Q: What chemical problem does this site on bacterial holo-[acyl-carrier-protein] synthase pose for an antibody?

A: Its helices and loops mix flexible, charged side chains with oily ones. A binder has to cover the oily surface without stranding a charge away from water. The structures and outcomes that follow are all computed, and none has been checked by experiment.

Q: Here is the target: MIKGIGVDIIDIPRIKKMISGEGRFVEKIYSQNEIRYCQSKYRKEVHYAARFAAKEAFFKALGTGWRYGMKWQDISVEHDELGKPEIKLTGKTLENFNKNQCSHIHLSITHTKEYAAAVVVIE

And here is the starting Fv, with VH and VL each numbered sequentially: VH: EVQLVQSGAEVKKPGASVKVSCKASGYTFTDYEISWVRQAPGQRLEWMGYINPKNGKTKYNEKFTGRVTITRDTSASTAYMELSSLRSEDTAVYYCARDFPTVPGSIDYDIYYWGQGTLVTVSS VL: DIQMTQSPSSLSASVGDRVTITCRASQDIFGFLNWYQQKPGKAPKLLLYYASDLESGVPSRFSGSGSGTDYTLTISSLQPEDFATYFCQQYLSSEETFGGGTKVEIK

Predicted starting complex, target first:
Amino acid sequence: MIKGIGVDIIDIPRIKKMISGEGRFVEKIYSQNEIRYCQSKYRKEVHYAARFAAKEAFFKALGTGWRYGMKWQDISVEHDELGKPEIKLTGKTLENFNKNQCSHIHLSITHTKEYAAAVVVIE
Amino acid sequence: EVQLVQSGAEVKKPGASVKVSCKASGYTFTDYEISWVRQAPGQRLEWMGYINPKNGKTKYNEKFTGRVTITRDTSASTAYMELSSLRSEDTAVYYCARDFPTVPGSIDYDIYYWGQGTLVTVSS
Amino acid sequence: DIQMTQSPSSLSASVGDRVTITCRASQDIFGFLNWYQQKPGKAPKLLLYYASDLESGVPSRFSGSGSGTDYTLTISSLQPEDFATYFCQQYLSSEETFGGGTKVEIK
Repeated sequence: MIKGIGVDIIDIPRIKKMISGEGRFVEKIYSQNEIRYCQSKYRKEVHYAARFAAKEAFFKALGTGWRYGMKWQDISVEHDELGKPEIKLTGKTLENFNKNQCSHIHLSITHTKEYAAAVVVIE
Repeated sequence: EVQLVQSGAEVKKPGASVKVSCKASGYTFTDYEISWVRQAPGQRLEWMGYINPKNGKTKYNEKFTGRVTITRDTSASTAYMELSSLRSEDTAVYYCARDFPTVPGSIDYDIYYWGQGTLVTVSS
Repeated sequence: DIQMTQSPSSLSASVGDRVTITCRASQDIFGFLNWYQQKPGKAPKLLLYYASDLESGVPSRFSGSGSGTDYTLTISSLQPEDFATYFCQQYLSSEETFGGGTKVEIK
């Protein structure tokens, strides 16, 4: 049973500006695994933007549920063995996911030169 | 019991400089950045800049660029803010605050812990 | 930088009233917003962080809500000690900015 769906689109140049020059934005939004991954990439801003969109889509899929203690870093976009992006949860967000007996998080990401988009479905 | 204790009130003439100290205790001084914020009478709080006490790196509000210098002494767990070329509109209460963590991946520490404030009066 | 517009600038209320104060950011701040209480001659006191999370020791009559650009502080039943100035702070960017404040006065 689908418990929620969220979609987000984000301007890549905006993310490029937000991640440049200062660590505060990056450290507030992204997990260490995500930072390591994105920093290894040629067009870093594309990968940061995709992960930002995924996290936004995840929050939109929750709507007003699973509140307290959830943080941006709790939602980490990682990859499975085949290189497919997937969301992994930690912290209070994972605890709430399990408490609400959710079974699956489905993620799809795409981008153009200027935009990144993500869709999240929570079952 | 995080505490930031600031130096006492100052009265200065226009054109002078002032240096306010902020001594930190109750935590590891180099684990958090120190921000400086001021509040002129009846005005909103205004961020002036910060220092990373681990490496001494600073960032300033460009409104104050050229007049503000933020420093620290790690052996004394103390940050300093010096404002030069004082004008009457610099009359304000100046606060230090413990701000953003210097340790990567720390998100739960984006909460200001404020010093008691230091009144600086600039009068002819 | 991110501008914070706070309303109202002042209000008069009686003990027991429900009080609502709003902050609007010039761009999405993704919930990176704190609410403070400040009494004359005192440093600001944190009430809420991360838009809605209650700071330790703060009474439950204080609550926060909002997302995107629009955020609200609510005092469900005003008490005598709540007469103060309240303001928001965005901390998404390193150049943190503050709302203009809302002075809550006794009617």

How do they meet?

A: VH E33, VH D99 and VL E96 form salt bridges with target R24. VL F30 lies against target M18, F52 and W72, while VH F100 and VL F32 flank target K28.

Q: What does VH E33→Q + VH P104→Y + VH G105→Y do?

A: This design is expected to be a much weaker binder than the start, which remains the current lead. No reliable pose emerges. Glutamine lacks the charge that pairs VH E33 with target R24, and the tyrosines add bulk where CDR-H3 only grazes target Q32. Losing proline and glycine could also reshape that loop.

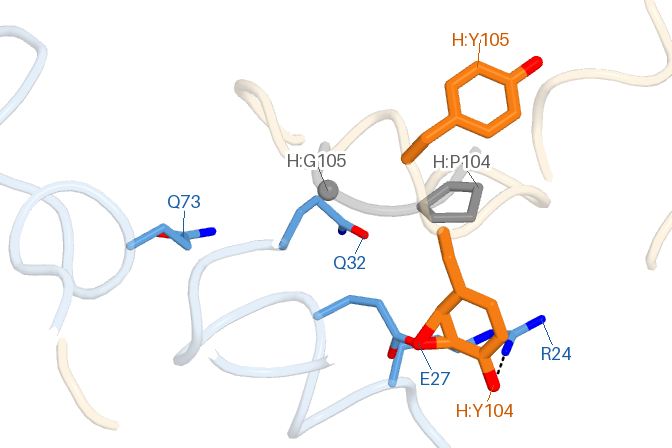
VH P104→Y + VH G105→Y near target R24, E27, Q32 and Q73, with old side chains gray, new ones orange and target residues blue. In every panel, a dashed line is a polar contact in that particular model; the discussion ignores those that don't recur across predictions.

Q: And VH F100→H + VH S106→A + VL S94→A?

A: These edits are expected to help, and the design becomes the current lead. VH F100 rests against target R24, E27 and K28. Histidine keeps a ring against R24 and adds hydrogen bonds to R24 and K28, which may suit such polar surroundings. VL A94 gives up serine's hydrogen bond to target E22, and VH 106 has no lasting contact either way. No single edit can be credited.

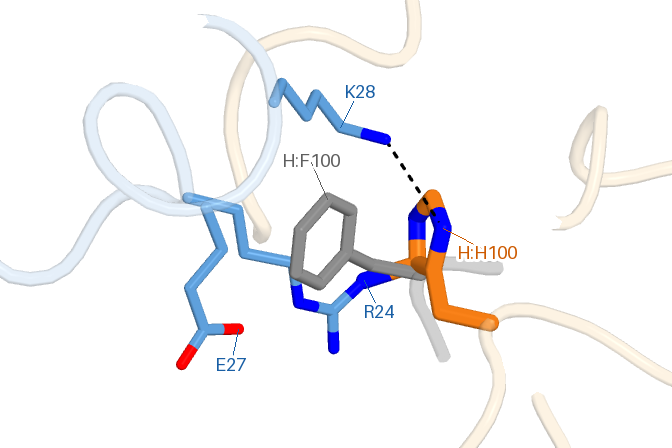
VH F100→H beside target R24, E27 and K28.

Q: How does VH D99→T + VL F32→L fare?

A: It is expected to be a stronger binder and takes over as the current lead. VH D99 has already lost its hold on the target, and threonine makes no steady contact. In CDR-L1, leucine keeps phenylalanine's packing on target K28 but lets go of I29 and W72. Meanwhile VL Y50 hydrogen-bonds to the backbone of target W72, and VL D53 pairs with target K92. The smaller side chain may let its neighbours settle.

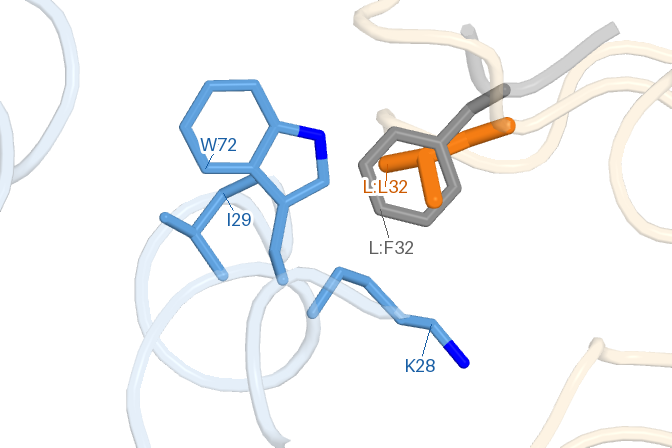
VL F32→L with target K28, I29 and W72.

Q: What about VH Y50→R + VH Y109→R?

A: The pair is expected to help, so both arginines enter the current lead. Their own contacts do not explain this: VH R50 puts a like charge near target R24, which tyrosine only brushes, and VH R109 loses tyrosine's packing on target K71. The gain may be indirect, since VL Y91 and S93 pick up backbone hydrogen bonds with target R24 and VH D110 packs against target K28, though other polar contacts disappear.

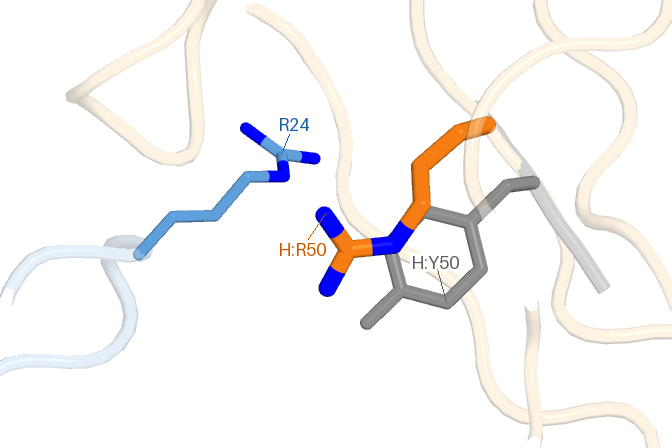
VH Y50→R next to target R24.

Q: What happens with VL F30→I?

A: Expect a much weaker binder, with no dependable pose. The CDR-L1 phenylalanine nestles among target M18, F25, I29, F52 and W72. Isoleucine is also oily, but it is shorter and branched, and probably cannot fill the space as a flat ring does. As a lone edit, it points directly to this position.

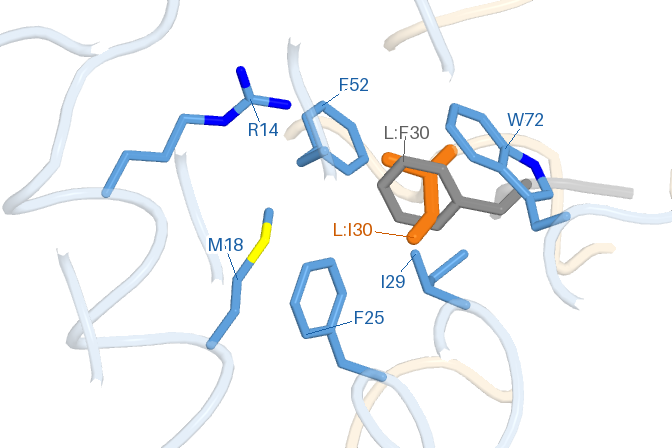
VL F30→I amid target R14, M18, F25, I29, F52 and W72.

Q: And VL L32→R + VL Y50→M?

A: Together they are expected to hurt badly, and the complex has no convincing arrangement. Arginine would bring positive charge to where leucine packs on target K28. In CDR-L2, methionine lacks both the ring that tyrosine lays against target K71 and the hydroxyl available to the backbone of target W72. Either change could be responsible.

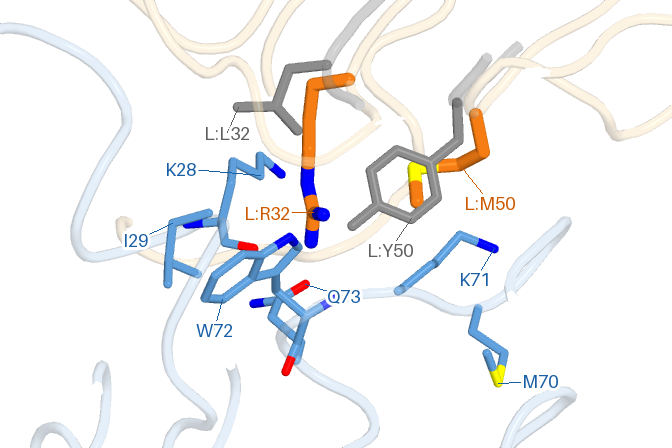
VL L32→R + VL Y50→M laid onto the earlier design's pose, near target K28, I29, K71 and W72.

Q: Where does VH H100→F + VL L32→H + VL A94→S leave things?

A: With a design expected to be a far weaker binder than the current lead. VH 100 still packs on target R24 and VL 94 on target E22. VL H32 keeps the packing on target K28 and even adds a hydrogen bond to its backbone, while VL S93 loses its bond with target R24. These contacts hardly explain so large a drop, though enclosing a polar ring in place of leucine may be costly.

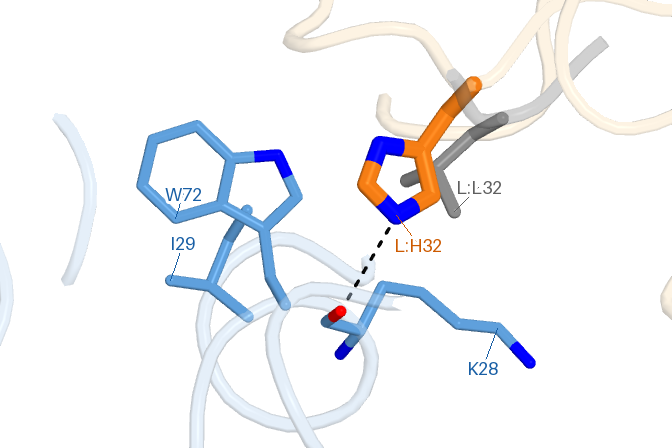
VL L32→H beside target K28, I29 and W72.

Q: What of VL F30→S + VL Y50→R + VL D53→K?

A: A much weaker binder is expected, and no trustworthy pose is found. Serine would leave the oily patch around target F25 and F52 uncovered. VL Y50 packs on target K71 and VL D53 pairs with target K71 and K92, so arginine and lysine there would face like charges.

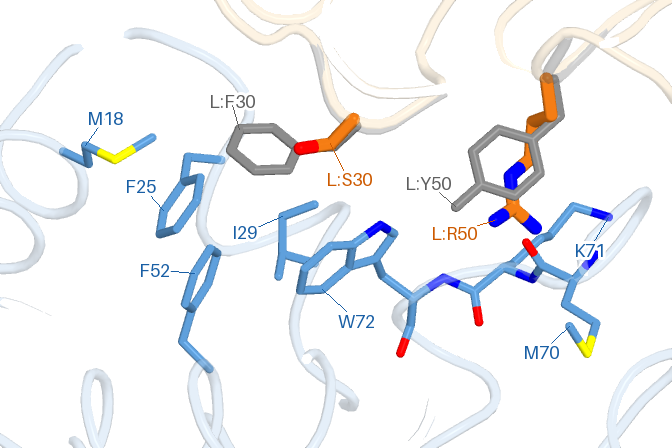
VL F30→S + VL Y50→R laid onto the earlier design's pose, with target M18, F25, F52, K71 and W72.

Q: How about VH D110→W + VL L32→W?

A: This is expected to hurt severely. Both tryptophans pack on target K28, and VL W32 hydrogen-bonds to its backbone, but the salt bridge from VH D110 to that lysine is gone. VL Y91, L92 and S93 also lose their backbone hydrogen bonds with target R24, suggesting that the added bulk displaces CDR-L3.

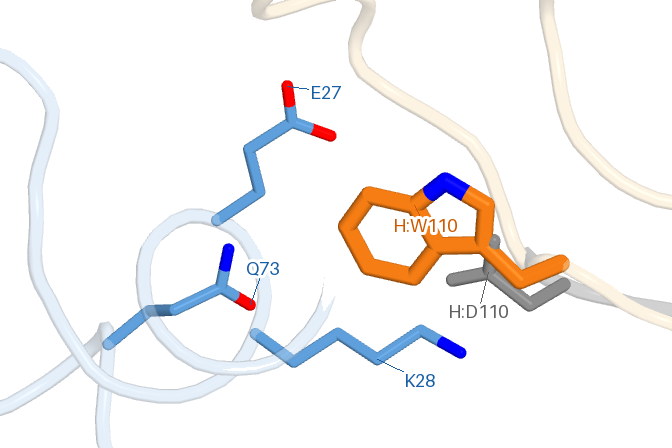
VH D110→W near target E27, K28 and Q73.

Q: What does VL L92→D do?

A: On its own, it is expected to make a far weaker binder, without a credible pose. This CDR-L3 leucine packs on target F25 while its backbone hydrogen-bonds to the backbone of target R24. Aspartate could in principle keep that bond, so the likelier problem is a charge pressed against an oily ring.

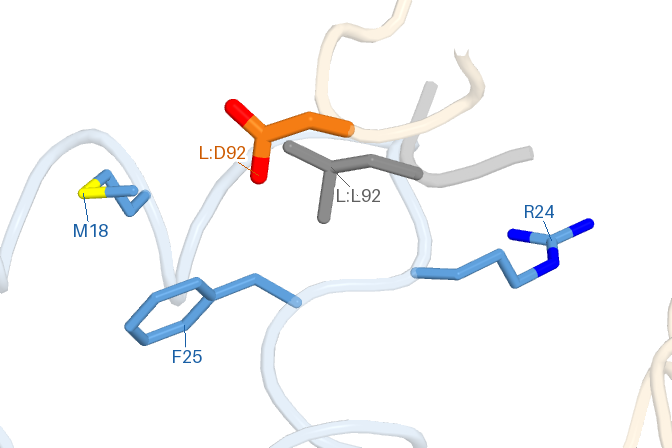
VL L92→D with target M18, R24 and F25.

Q: And VH D108→N + VH D110→V + VL S52→F?

A: The combination is expected to hurt greatly, and its placement on the target is uncertain. VH D108 only skims target K28, but valine at VH 110 removes a salt bridge to it. Phenylalanine cannot replace the hydrogen bond from VL S52 to the backbone of target G69, and may crowd that loop.

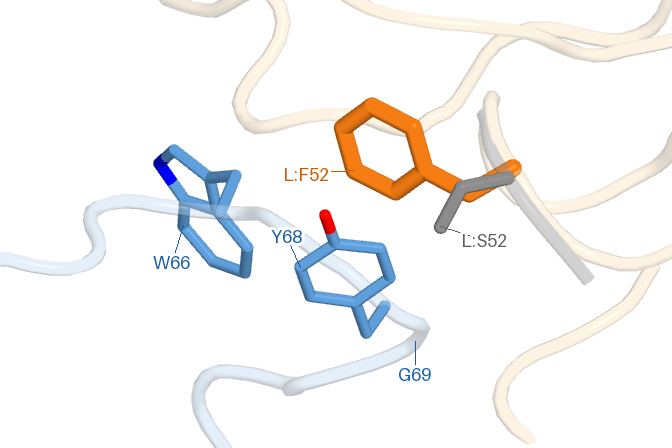
VL S52→F near target W66, Y68 and G69.

Q: What comes of VL D53→S?

A: The design is expected to be a stronger binder and becomes the current lead. Serine trades salt bridges with target K71 and K92 for a hydrogen bond to the backbone of target G69. VH H100 gains packing and a hydrogen bond with target K28, and VH G105 a backbone hydrogen bond with target Q73, while VL Y91 and S93 release target R24. Salt bridges to mobile lysines may be worth less here than a small neutral group that fits the loop.

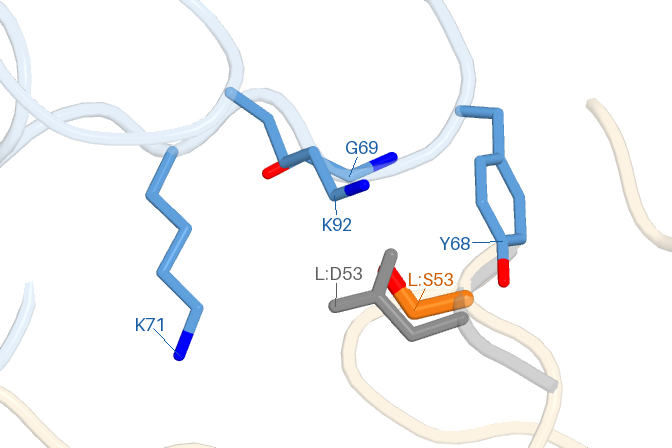
VL D53→S beside target Y68, G69, K71 and K92.

Q: How does VH V103→Y + VL Y91→D turn out?

A: It is expected to be a much weaker binder. VL D91 swaps tyrosine's packing on target K28 for a salt bridge, and VH Y103 loses valine's faint touch on target Q32. The VH H100 packing and the VH G105 and VL S53 hydrogen bonds just gained all vanish. The new charge pair apparently cannot repay those losses.

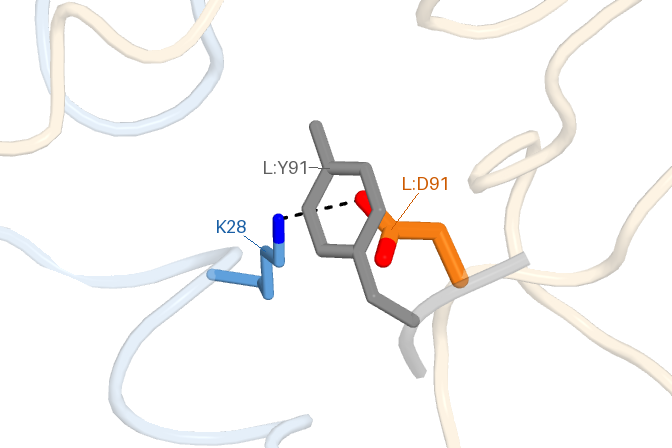
VL Y91→D next to target K28.

Q: And VH D110→A + VL L54→F?

A: These edits are expected to hurt, so the current lead stands. Alanine loses both the packing and the salt bridge with target K28, and VH G105 lets go of target Q73. VL L54 only brushes target Y68, and phenylalanine finds no steady contact. The missing aspartate is the likelier cause, though it is never changed alone.

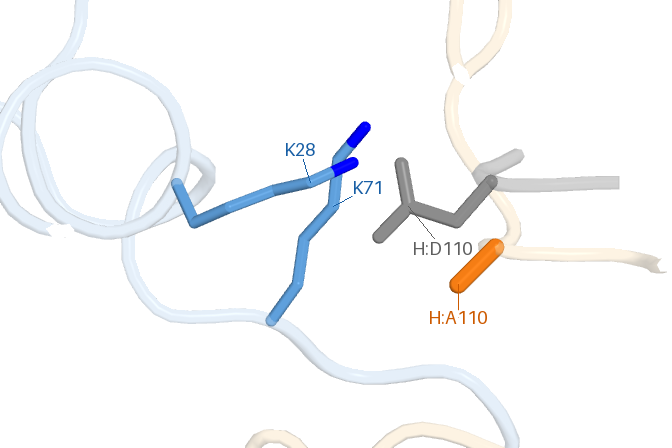
VH D110→A near target K28 and K71.

Q: Which design comes out best overall?

A: The one carrying VH Y50→R + VH D99→T + VH F100→H + VH S106→A + VH Y109→R + VL F32→L + VL D53→S + VL S94→A. It is expected to be a much stronger binder than the start, and its interface is modelled with confidence.

Its sequence is: VH: EVQLVQSGAEVKKPGASVKVSCKASGYTFTDYEISWVRQAPGQRLEWMGRINPKNGKTKYNEKFTGRVTITRDTSASTAYMELSSLRSEDTAVYYCARTHPTVPGAIDRDIYYWGQGTLVTVSS VL: DIQMTQSPSSLSASVGDRVTITCRASQDIFGLLNWYQQKPGKAPKLLLYYASSLESGVPSRFSGSGSGTDYTLTISSLQPEDFATYFCQQYLSAEETFGGGTKVEIK

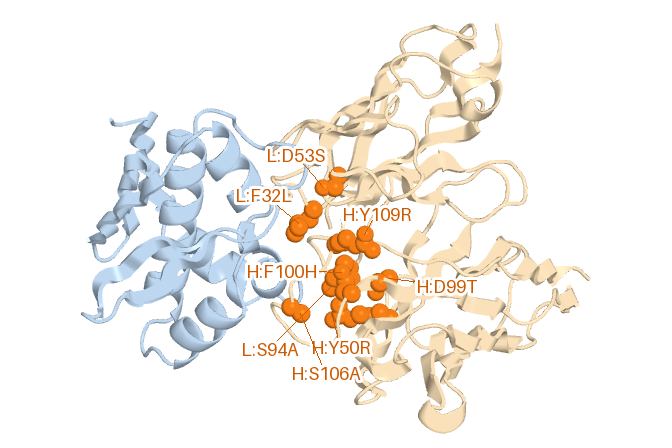
The whole final complex, with the target pale blue, the binder pale orange and side chains that differ from the start as orange spheres.

Q: So what does this target want from a binder?

A: The predictions favor an aromatic ring at VL 30 and an oily side chain at VL 92, covering the patch around target M18 and F25. They also favor a small, neutral hydrogen-bonding group at VL 53, beside target G69. Those positions have the clearest support, from lone edits.

Less directly, they favor surrounding target K28 with leucine at VL 32, tyrosine at VL 91, histidine at VH 100 and aspartate at VH 110. The best design also keeps VL Y50 against target K71, and the acidic VH E33 and VL E96 paired with target R24.

The predictions argue against shrinking VL F30, putting charge on the oily patch, or crowding target K28 with bulkier or positive groups. An extra salt bridge is no guarantee of improvement at this site, especially when it costs packing.